# Heavy and Light Chains Against 4-Carboxymuconolactone Decarboxylase

Start with a single glutamate. It sits on a helix of the target, right beside an aspartate, and together they form a patch of negative charge. A short walk away the surface changes character, with greasy side chains first and then lysines. An antibody that covers this site has to satisfy all of it at once.

The target is 4-carboxymuconolactone decarboxylase, from Pseudomonadota. The binder is an antibody Fv, one heavy and one light variable domain. Every structure and every verdict on binding here was computed, and none was measured in a laboratory.

Target: MDKQQYEIGLKMRKEVLGAEYVERSLASADDFNRDFQQMVTEYCWGGTWGRGVLAKQQRSILNLGMLAALNRMHEFELHFRGAIRNGLTLDELKEVLLQIAVYCGIPAGVEAFRTARKVVDEMKAQGGKP

Starting heavy and light chains: VH: DVQLQESGPSLVKPSQTLSLTCSVTGDSISIDRWSWIRKFPGNRLEYMGYVASFGITRYNPSLKSRISITRDTSKNQYYLDLNSVTTEDTATYYCANLQEGYWGQGTLVTVSA VL: DIVLTQSPATLSVTPGNSVSLSCRASQSVLYMVHWYQQKSHESPRLLIKAADELQSGIPSRFSGSGSGTDFTLSINSVETEDFGMYFCQQSLYSPLTFGGGTKLEIK

Predicted structure:
Amino acid sequence: MDKQQYEIGLKMRKEVLGAEYVERSLASADDFNRDFQQMVTEYCWGGTWGRGVLAKQQRSILNLGMLAALNRMHEFELHFRGAIRNGLTLDELKEVLLQIAVYCGIPAGVEAFRTARKVVDEMKAQGGKP
Amino acid sequence: DVQLQESGPSLVKPSQTLSLTCSVTGDSISIDRWSWIRKFPGNRLEYMGYVASFGITRYNPSLKSRISITRDTSKNQYYLDLNSVTTEDTATYYCANLQEGYWGQGTLVTVSA
Amino acid sequence: DIVLTQSPATLSVTPGNSVSLSCRASQSVLYMVHWYQQKSHESPRLLIKAADELQSGIPSRFSGSGSGTDFTLSINSVETEDFGMYFCQQSLYSPLTFGGGTKLEIK
């Protein structure tokens, strides 16, 4: 384990996805998946998101495109929520969805728009949570 | 420790260009979004715009074509140019990284004949 | 543009008492409201992100709540260092907008 890269990755993962969500994911880790959770934080988040050249917002846009193309819609939901947290506005995210529809095909675009609306509706309904 | 520092003239004449520099230490401006915000007399804050990676900019439409935000990553500085100013542009100008919550101390710019 | 209306404009409080500051958006901004404190002659300081996420180094007497259009910043047992201006800001819609501020002052 690269401790410095892990710590950069953990900070980045929490910034993008939300500290509470990430803390629950890590707290639920056991002997079966602990090494995978470490790999995700260190390699994925520290090894890519923690680099310069592309900002967090640009990486969120890229991930949404790839996840839609791969039909990984549960991960798309997570990263759509993360993109909003990263400061992408809804008009910017609409442009991302339109790009997906053109380059991944209309059925993929329909699914991406539907999933995005689901996420927005869920975020409205969560009550801002005390 | 990240610090942002505004610099530039405190007095600008109407119709001239207001030009400010933000010097950043402790973090690189080559990534993320780096913004200008101004506070008018009476405590009204207005978001002006940002410059980001690759020099991409996005501006508040209320400033139309009067605003330009640029950067020099080799100096770790970014800049505000506001053209054709009037007395209504008198404000305290802040540079900021809103995502991280970093703000400069602010610089008062008065537009007066 | 999203209008953020903060109330009250001024709030007088005796140290030790608790207060709540309101921010109301002209349309839903989900939970994408952030709270800043600005004391006299100081830079704005981010207190709360995304409605309820207390920032590192901010005292736990500060908390945030709300979503949609109604947001609240709460200060439990106000201390003398807490007096100053408080602003809310939304980040869901371009352009980003700020509330008009609430001045917290000693009673």
């Amino acid at each position: 384990m690269d401790k410095q890269q892990y710590e950069i990755g953990l900070k980045m993962r929490k910034e993008v996805l939300g500290a509470e969500y990430v803390e629950r994911s890590l707290a639920s880790a056991d002997d079966f998946n602990r090494d995978f959770q470490q790999m995700v934080t260190e390699y994925c988040w520290g090894g890519t998101w923690g680099r310069g050249v592309l900002a967090k917002q640009q990486r969120s846009i890229l991930n949404l495109g790839m996840l839609a193309a791969l039909n990984r819609m549960h991960e798309f939901e997570l990263h759509f929520r993360g993109a909003i947290r990263n400061g992408l506005t809804l008009d910017e995210l609409k442009e991302v969805l339109l790009q997906i529809a053109v380059y991944c095909g209309i059925p993929a675009g329909v699914e991406a728009f539907r999933t995005a609306r689901k996420v927005v509706d869920e975020m409205k309904a969560q009550g801002g949570k005390p | 420790d990240v610090q942002l520092q505004e610099s530039g003239p405190s007095l600008v004449k109407p119709s001239q260009t207001l030009s400010l520099t933000c010097s950043v230490t402790g973090d690189s401006i080559s990534i993320d979004r780096w913004s200008w915000i101004r506070k008018f007399p009476g405590n009204r804050l207005e978001y002006m715009g940002y410059v980001a990676s690759f020099g991409i900019t996005r501006y508040n439409p209320s400033l139309k074509s009067r605003i330009s935000i640029t950067r020099d990553t080799s100096k770790n500085q970014y800049y505000l140019d506001l053209n054709s100013v009037t007395t209504e542009d008198t404000a305290t100008y802040y540079c900021a990284n809103l995502q991280e919550g970093y703000w400069g101390q602010g610089t008062l710019v008065t537009v007066s004949a | 543009d999203i209008v953020l209306t903060q109330s009250p404009a001024t709030l007088s409080v005796t140290p030790g008492n608790s207060v709540s500051l309101s921010c109301r958006a002209s349309q839903s901004v989900l939970y994408m409201v952030h709270w800043y404190q600005q004391k006299s002659h100081e830079s704005p300081r981010l207190l709360i992100k995304a409605a309820d996420e207390l920032q590192s180094g901010i005292p736990s007497r500060f908390s945030g709540s709300g979503s949609g259009t109604d947001f609240t910043l709460s200060i439990n047992s106000v201390e003398t260092e807490d007096f100053g201006m408080y602003f809310c800001q939304q980040s869901l819609y371009s352009p980003l907008t700020f509330g008009g501020g609430t001045k917290l002052e000693i009673k």

Residues are numbered sequentially along each chain. The glutamate is target Glu92, and its neighbor is Asp91. In the starting design, heavy Arg33 formed a salt bridge with Glu92, while heavy Arg58 bridged both acids. Light Leu30 packed against Val120, Met123 and Lys124, and light Glu53 paired with Arg85. Each variant below was compared with the parent, meaning the best design up to that point.

## Heavy Arg33→Asp, light Ala50→Val, light Asp52→Ser

This variant changed the first heavy loop and the second light loop. Its predicted grip on the target was far looser than before, so the parent stayed. In the parent, Arg33 bridged Glu92, packed on Gln57 and hydrogen-bonded to the backbone of Gly87. Light Ala50 and Asp52 only grazed Arg85 and the Gly128–Lys129 stretch. The model could not place the variant reliably, so there were no new contacts to read. A likely factor is charge: Asp33 would have put a negative group near a negative Glu92.

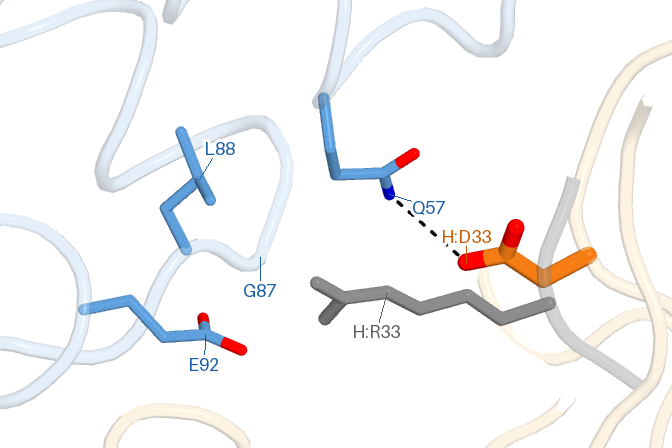
The heavy Arg33→Asp swap, with the old side chain in gray, the new one in orange, and target residues Gln57, Gly87, Leu88 and Glu92 in blue. Each close-up shows one of several predicted models, with close polar atoms joined by dashes; the text goes by what most predictions agree on, which may be fewer bonds.

## Heavy Gln99→Leu, light Leu30→Phe, light Ser91→Gln

These swaps sat in the third heavy loop and the first and third light loops. Together they were predicted to be an improvement, and this variant became the parent. Phe30 kept Leu30's contacts with Val120, Met123 and Lys124 and added Ile84 and Leu90. Gln91 now packed on Gly87, which Ser91 had only brushed, and Leu99 stayed against Asn86. Heavy Phe54 lost its packing on Gln58, and Arg58 its hydrogen bond to Thr89. The larger, aromatic Phe30 probably suited its greasy neighbors, though the three swaps were not separated.

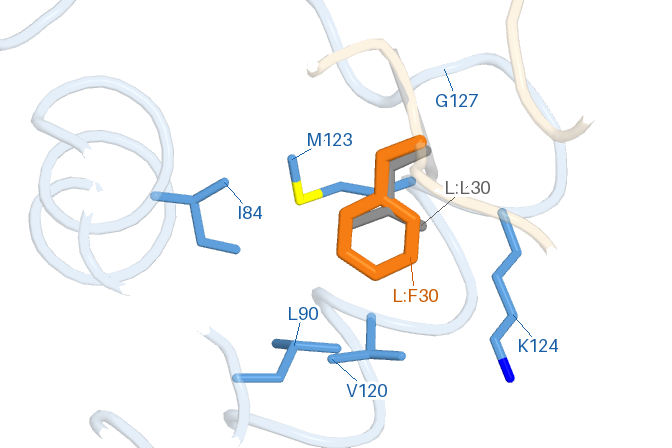
The light Leu30→Phe swap beside target residues Ile84, Leu90, Val120, Met123, Lys124 and Gly127.

## Heavy Tyr50→Gly, light Ser28→Leu, light Ser94→Asn

With these three in place, the target was predicted to be engaged far worse than by the parent, which was kept. In the parent all three positions made only light contact: heavy Tyr50 with Glu92, light Ser28 with Lys124, and light Ser94 with Thr89 and Asp91. Once again the model gave no dependable placement. Contacts that slight do not explain so large a loss, and nothing here shows which swap was responsible.

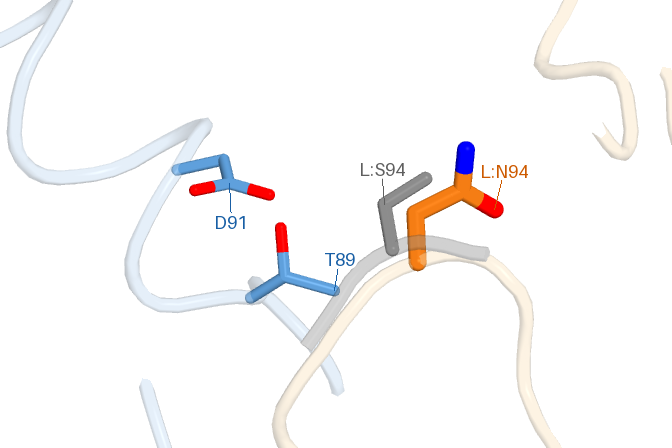
The light Ser94→Asn swap beside target residues Thr89 and Asp91.

## Heavy Arg58→Tyr, heavy Leu99→Met, light Ser94→Met

When these swaps were introduced into the parent, predicted binding declined, and the parent held its place. Arg58, in the second heavy loop, had bridged Asp91 and Glu92; Tyr58 made no steady contact. Met99 moved its packing from Asn86 to Gly87. Met94 gained, packing on Thr89 and hydrogen-bonding through its own backbone to Asp91, while light Gln91 lost its packing on Gly87. The contacts do not settle which change did the harm, but Met94's additions did not make up for it.

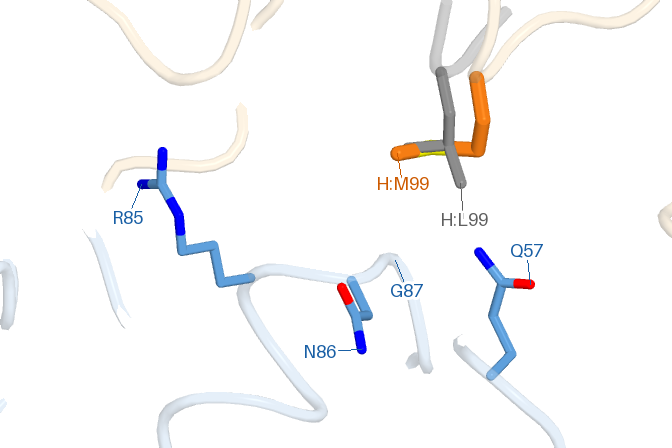
The heavy Leu99→Met swap beside target residues Gln57, Arg85, Asn86 and Gly87.

## Light Phe30→Tyr, light Tyr31→Glu

Two neighbors in the first light loop changed here, and the predicted verdict was destabilizing for binding. The parent was retained. Tyr30 still packed on Val120, Met123 and Lys124 but lost Ile84 and Leu90. Glu31 kept Met123 and gave up Gly128 and Lys129. The backbone hydrogen bond from light Ala50 to Lys129 went too. One plausible reason is that tyrosine's polar hydroxyl was less at home near Ile84 and Leu90.

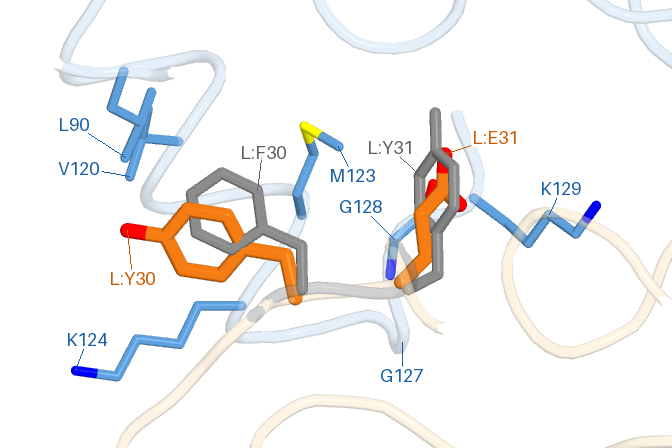
The light Phe30→Tyr and Tyr31→Glu swaps beside target residues Leu90, Val120, Met123, Lys124, Gly127, Gly128 and Lys129.

## Light Phe30→Ser, light Asp52→Gln, light Ser94→Asn

With this set, the binder's predicted hold on the target loosened greatly, and the parent stayed. Ser30 only skimmed Val120, Met123 and Lys124, and lost Ile84 and Leu90 altogether. Gln52 packed on Lys129 but could not keep Asp52's salt bridge to it. Asn94 still touched Thr89 lightly. On the heavy chain, Asp32 gained a salt bridge with Lys56, which did not rescue the variant. Small, polar serine was probably a poor stand-in for phenylalanine on this greasy patch.

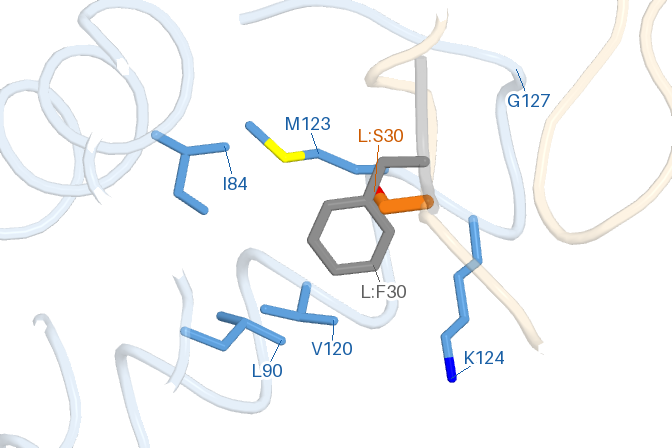
The light Phe30→Ser swap beside target residues Ile84, Leu90, Val120, Met123, Lys124 and Gly127.

## Heavy Tyr50→Asn, heavy Ser53→Gln, light Ser91-derived Gln91→Asn

This variant's predicted grip was about as tight as before, so the parent was not replaced. Gln53, in the second heavy loop, used its side chain to hydrogen-bond to the backbone of Val53 and Ala55, and it packed on Gln58. Against that, Asn50 lost Tyr50's light touch on Glu92, and Asn91 merely brushed Gly87, where Gln91 had packed. Gains and losses may have cancelled, but the swaps were never tested apart.

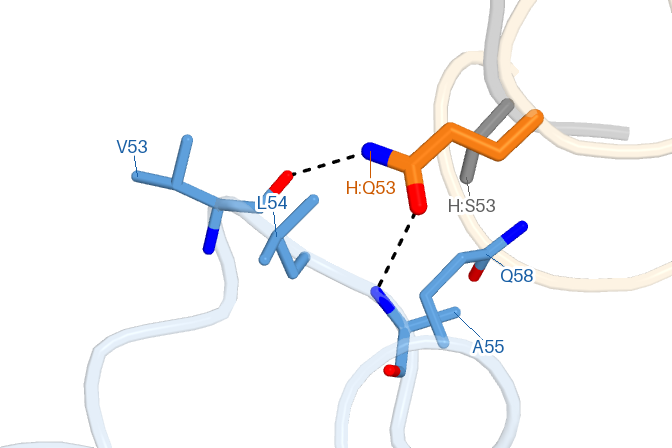
The heavy Ser53→Gln swap beside target residues Val53, Leu54, Ala55 and Gln58.

## Heavy Asp32→Ile, light Met32→Phe, light Tyr93→Arg

This trio was predicted to be a severe setback, and the parent remained. Some contacts actually grew: Ile32 packed on Ala55 and Gln57, and Phe32 added Met123 to Ile84 and Arg85. But Arg93, in the third light loop, only grazed Leu90, where Tyr93 had packed. Heavy Ile31, heavy Phe54 and light Gln91 each lost a packing contact as well. Charged arginine was probably a worse match for Leu90 than aromatic tyrosine.

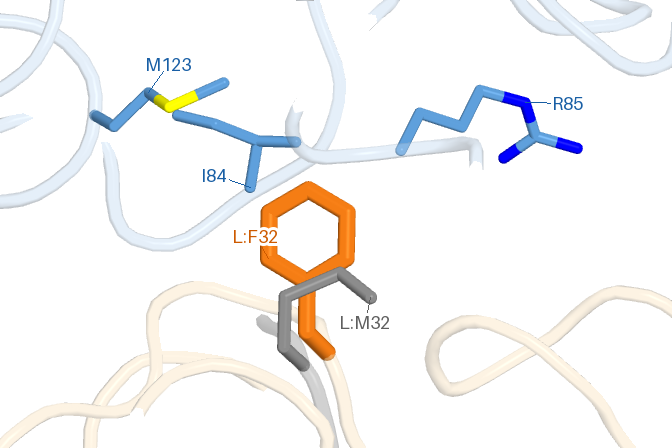
The light Met32→Phe swap beside target residues Ile84, Arg85 and Met123.

## Heavy Arg33→Lys, heavy Ile56→Val

With these two heavy-chain swaps in place, the target was predicted to be engaged better than by the parent, and the variant took over that role. Lys33 kept the salt bridge with Glu92. Position 56, in the second heavy loop, had no steady target contact before or after. Heavy Tyr50 gained a hydrogen bond to Glu92. Lysine evidently preserved the positive charge facing that acid, but the contacts do not fully explain the gain.

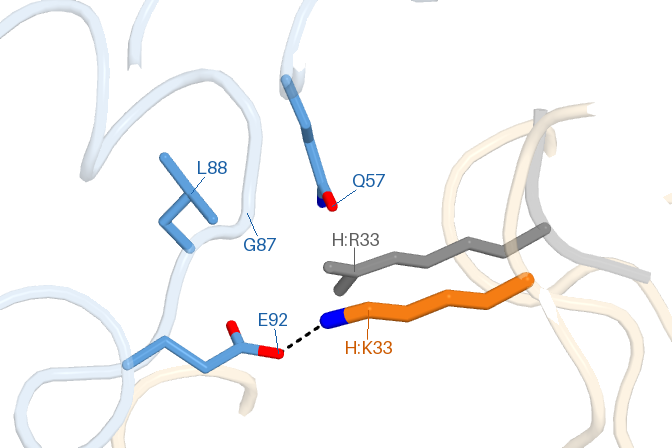
The heavy Arg33→Lys swap beside target residues Gln57, Gly87, Leu88 and Glu92.

## Heavy Glu100→Lys, heavy Gly101→Ala, light Met32→Ile

When these were introduced into the parent, predicted binding improved, and the variant was carried forward. Yet the contacts thinned. Glu100 had brushed Lys56, and Lys100 made no steady contact; nor did residue 101, before or after. Ile32 kept Ile84 but dropped Arg85. Heavy Tyr50 lost its hydrogen bond to Glu92, and light Lys49 now sat close to Arg85, like charge near like. The contacts do not account for this improvement.

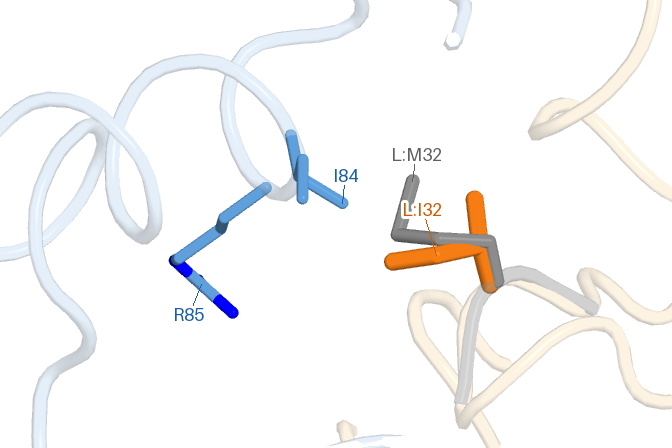
The light Met32→Ile swap beside target residues Ile84 and Arg85.

## Light Phe30→Trp, light Lys49→Trp, light Glu53→Asp

The predicted verdict was strongly destabilizing for binding, and the parent stood. Trp30 kept Ile84, Leu90, Val120 and Met123 but lost Lys124. Trp49 lightly touched Arg85. Asp53 held its salt bridge with Arg85 but lost both the bridge to Lys129 and the packing on it, and light Ala50's backbone bond to Lys129 disappeared. Aspartate's shorter side chain may explain the lost pairing, though not necessarily the whole decline.

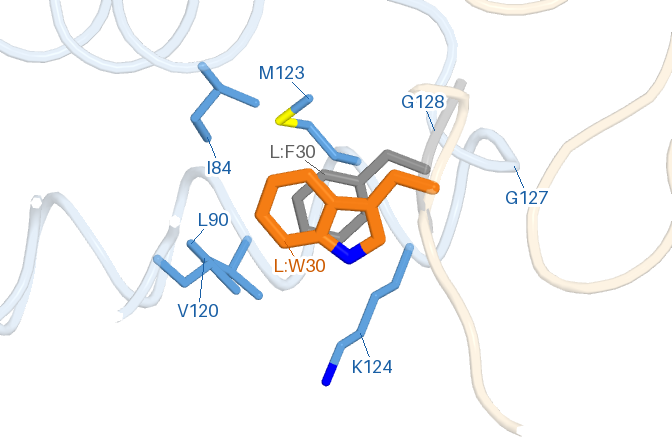
The light Phe30→Trp swap beside target residues Ile84, Leu90, Val120, Met123, Lys124, Gly127 and Gly128.

## Light Phe30→Asn, light Ile32→Glu, light Lys49→Arg

With these swaps, the predicted hold on the target loosened greatly, leaving the parent unchanged. Phe30 had packed across Ile84, Leu90, Val120, Met123 and Lys124, and Ile32 on Ile84. The model found no reliable placement for the variant. Polar asparagine and charged glutamate were probably poor replacements for two greasy side chains that shared Ile84.

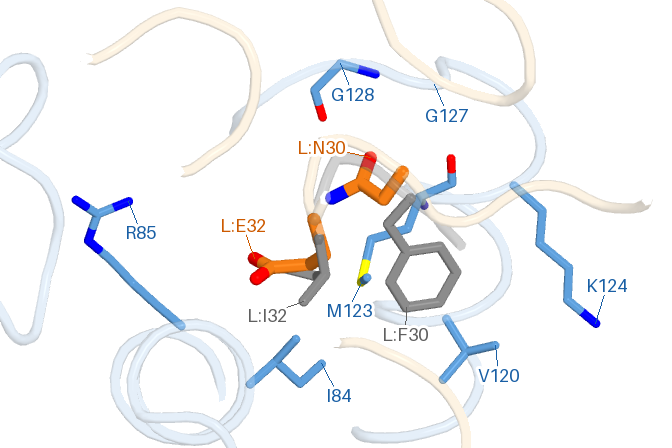
The light Phe30→Asn and Ile32→Glu swaps beside target residues Ile84, Arg85, Val120, Met123, Lys124, Gly127 and Gly128.

## Heavy Tyr50→Phe, light Tyr31→Phe

This variant's predicted grip was looser than before, and the parent was kept. Each swap removed just a hydroxyl. Phe50 still touched Glu92 lightly. Phe31 kept Met123, Gly128 and Lys129, and added Arg85 and a backbone-to-backbone hydrogen bond with Gly127. Light Glu53 lost its packing on Lys129. On balance the contacts do not explain the decline.

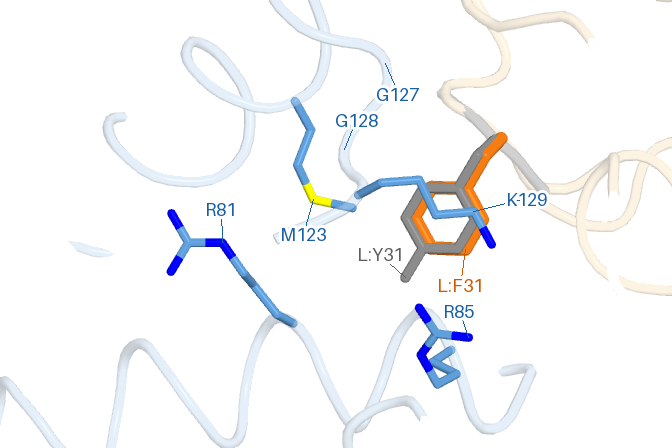
The light Tyr31→Phe swap beside target residues Arg81, Arg85, Met123, Gly127, Gly128 and Lys129.

## Heavy Phe54→Gly, heavy Arg58→Ser

This pair from the second heavy loop was predicted to be a wash, and the parent kept its place. Phe54 had only brushed Gln58, and Gly54 made no steady contact. Ser58 lost Arg58's salt bridge with Asp91, and light Tyr31 lost its packing on Gly128. The bridge to Asp91 may therefore have contributed little overall, unless the other swap offset its loss.

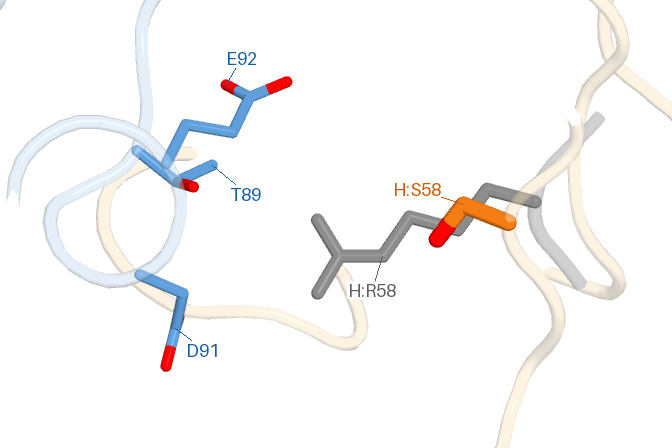
The heavy Arg58→Ser swap beside target residues Thr89, Asp91 and Glu92.

## The best design

The overall best was the variant that brought in heavy Lys100, heavy Ala101 and light Ile32, on top of the earlier gains. It was predicted to bind far better than the starting design.

Final heavy and light chains: VH: DVQLQESGPSLVKPSQTLSLTCSVTGDSISIDKWSWIRKFPGNRLEYMGYVASFGVTRYNPSLKSRISITRDTSKNQYYLDLNSVTTEDTATYYCANLLKAYWGQGTLVTVSA VL: DIVLTQSPATLSVTPGNSVSLSCRASQSVFYIVHWYQQKSHESPRLLIKAADELQSGIPSRFSGSGSGTDFTLSINSVETEDFGMYFCQQQLYSPLTFGGGTKLEIK

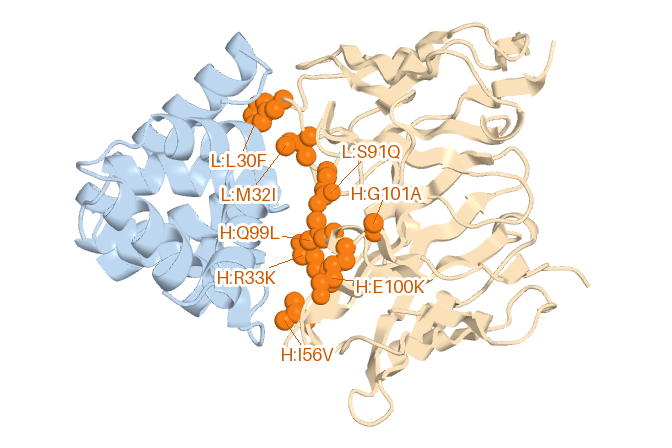
The whole final complex, with the target in pale blue, the binder in pale orange, and side chains that differ from the start as orange spheres.

## What this target wants from a binder

The swaps always came in groups, so these lessons are what the predictions favor, not proof for any single residue.

The light chain carried much of the interface. At light 30, the predictions favor phenylalanine against Ile84, Leu90, Val120, Met123 and Lys124; variants with tyrosine, serine, tryptophan or asparagine there all did worse. Light 32 wants a greasy side chain of modest size beside Ile84: isoleucine was carried forward, while phenylalanine and glutamate came in losing groups. Tyrosine is the safer choice at light 31, and also at light 93, where it packs on Leu90.

Negative charge belongs at light 52 and 53, facing Lys129 and Arg85. At 53, glutamate looks preferable to the shorter aspartate. On the heavy chain, position 33 wants a positive side chain opposite Glu92, and lysine served well. Leucine is favored at heavy 99.

Avoid acid at heavy 33, and be wary of changing light Ser94, since asparagine and methionine both appeared only in losing groups. Heavy 58 seems more forgiving: serine was tolerated alongside Gly54, though tyrosine came with a decline. Heavy 50 remains unsettled, because asparagine was tolerated in one group while glycine and phenylalanine sat in weaker ones.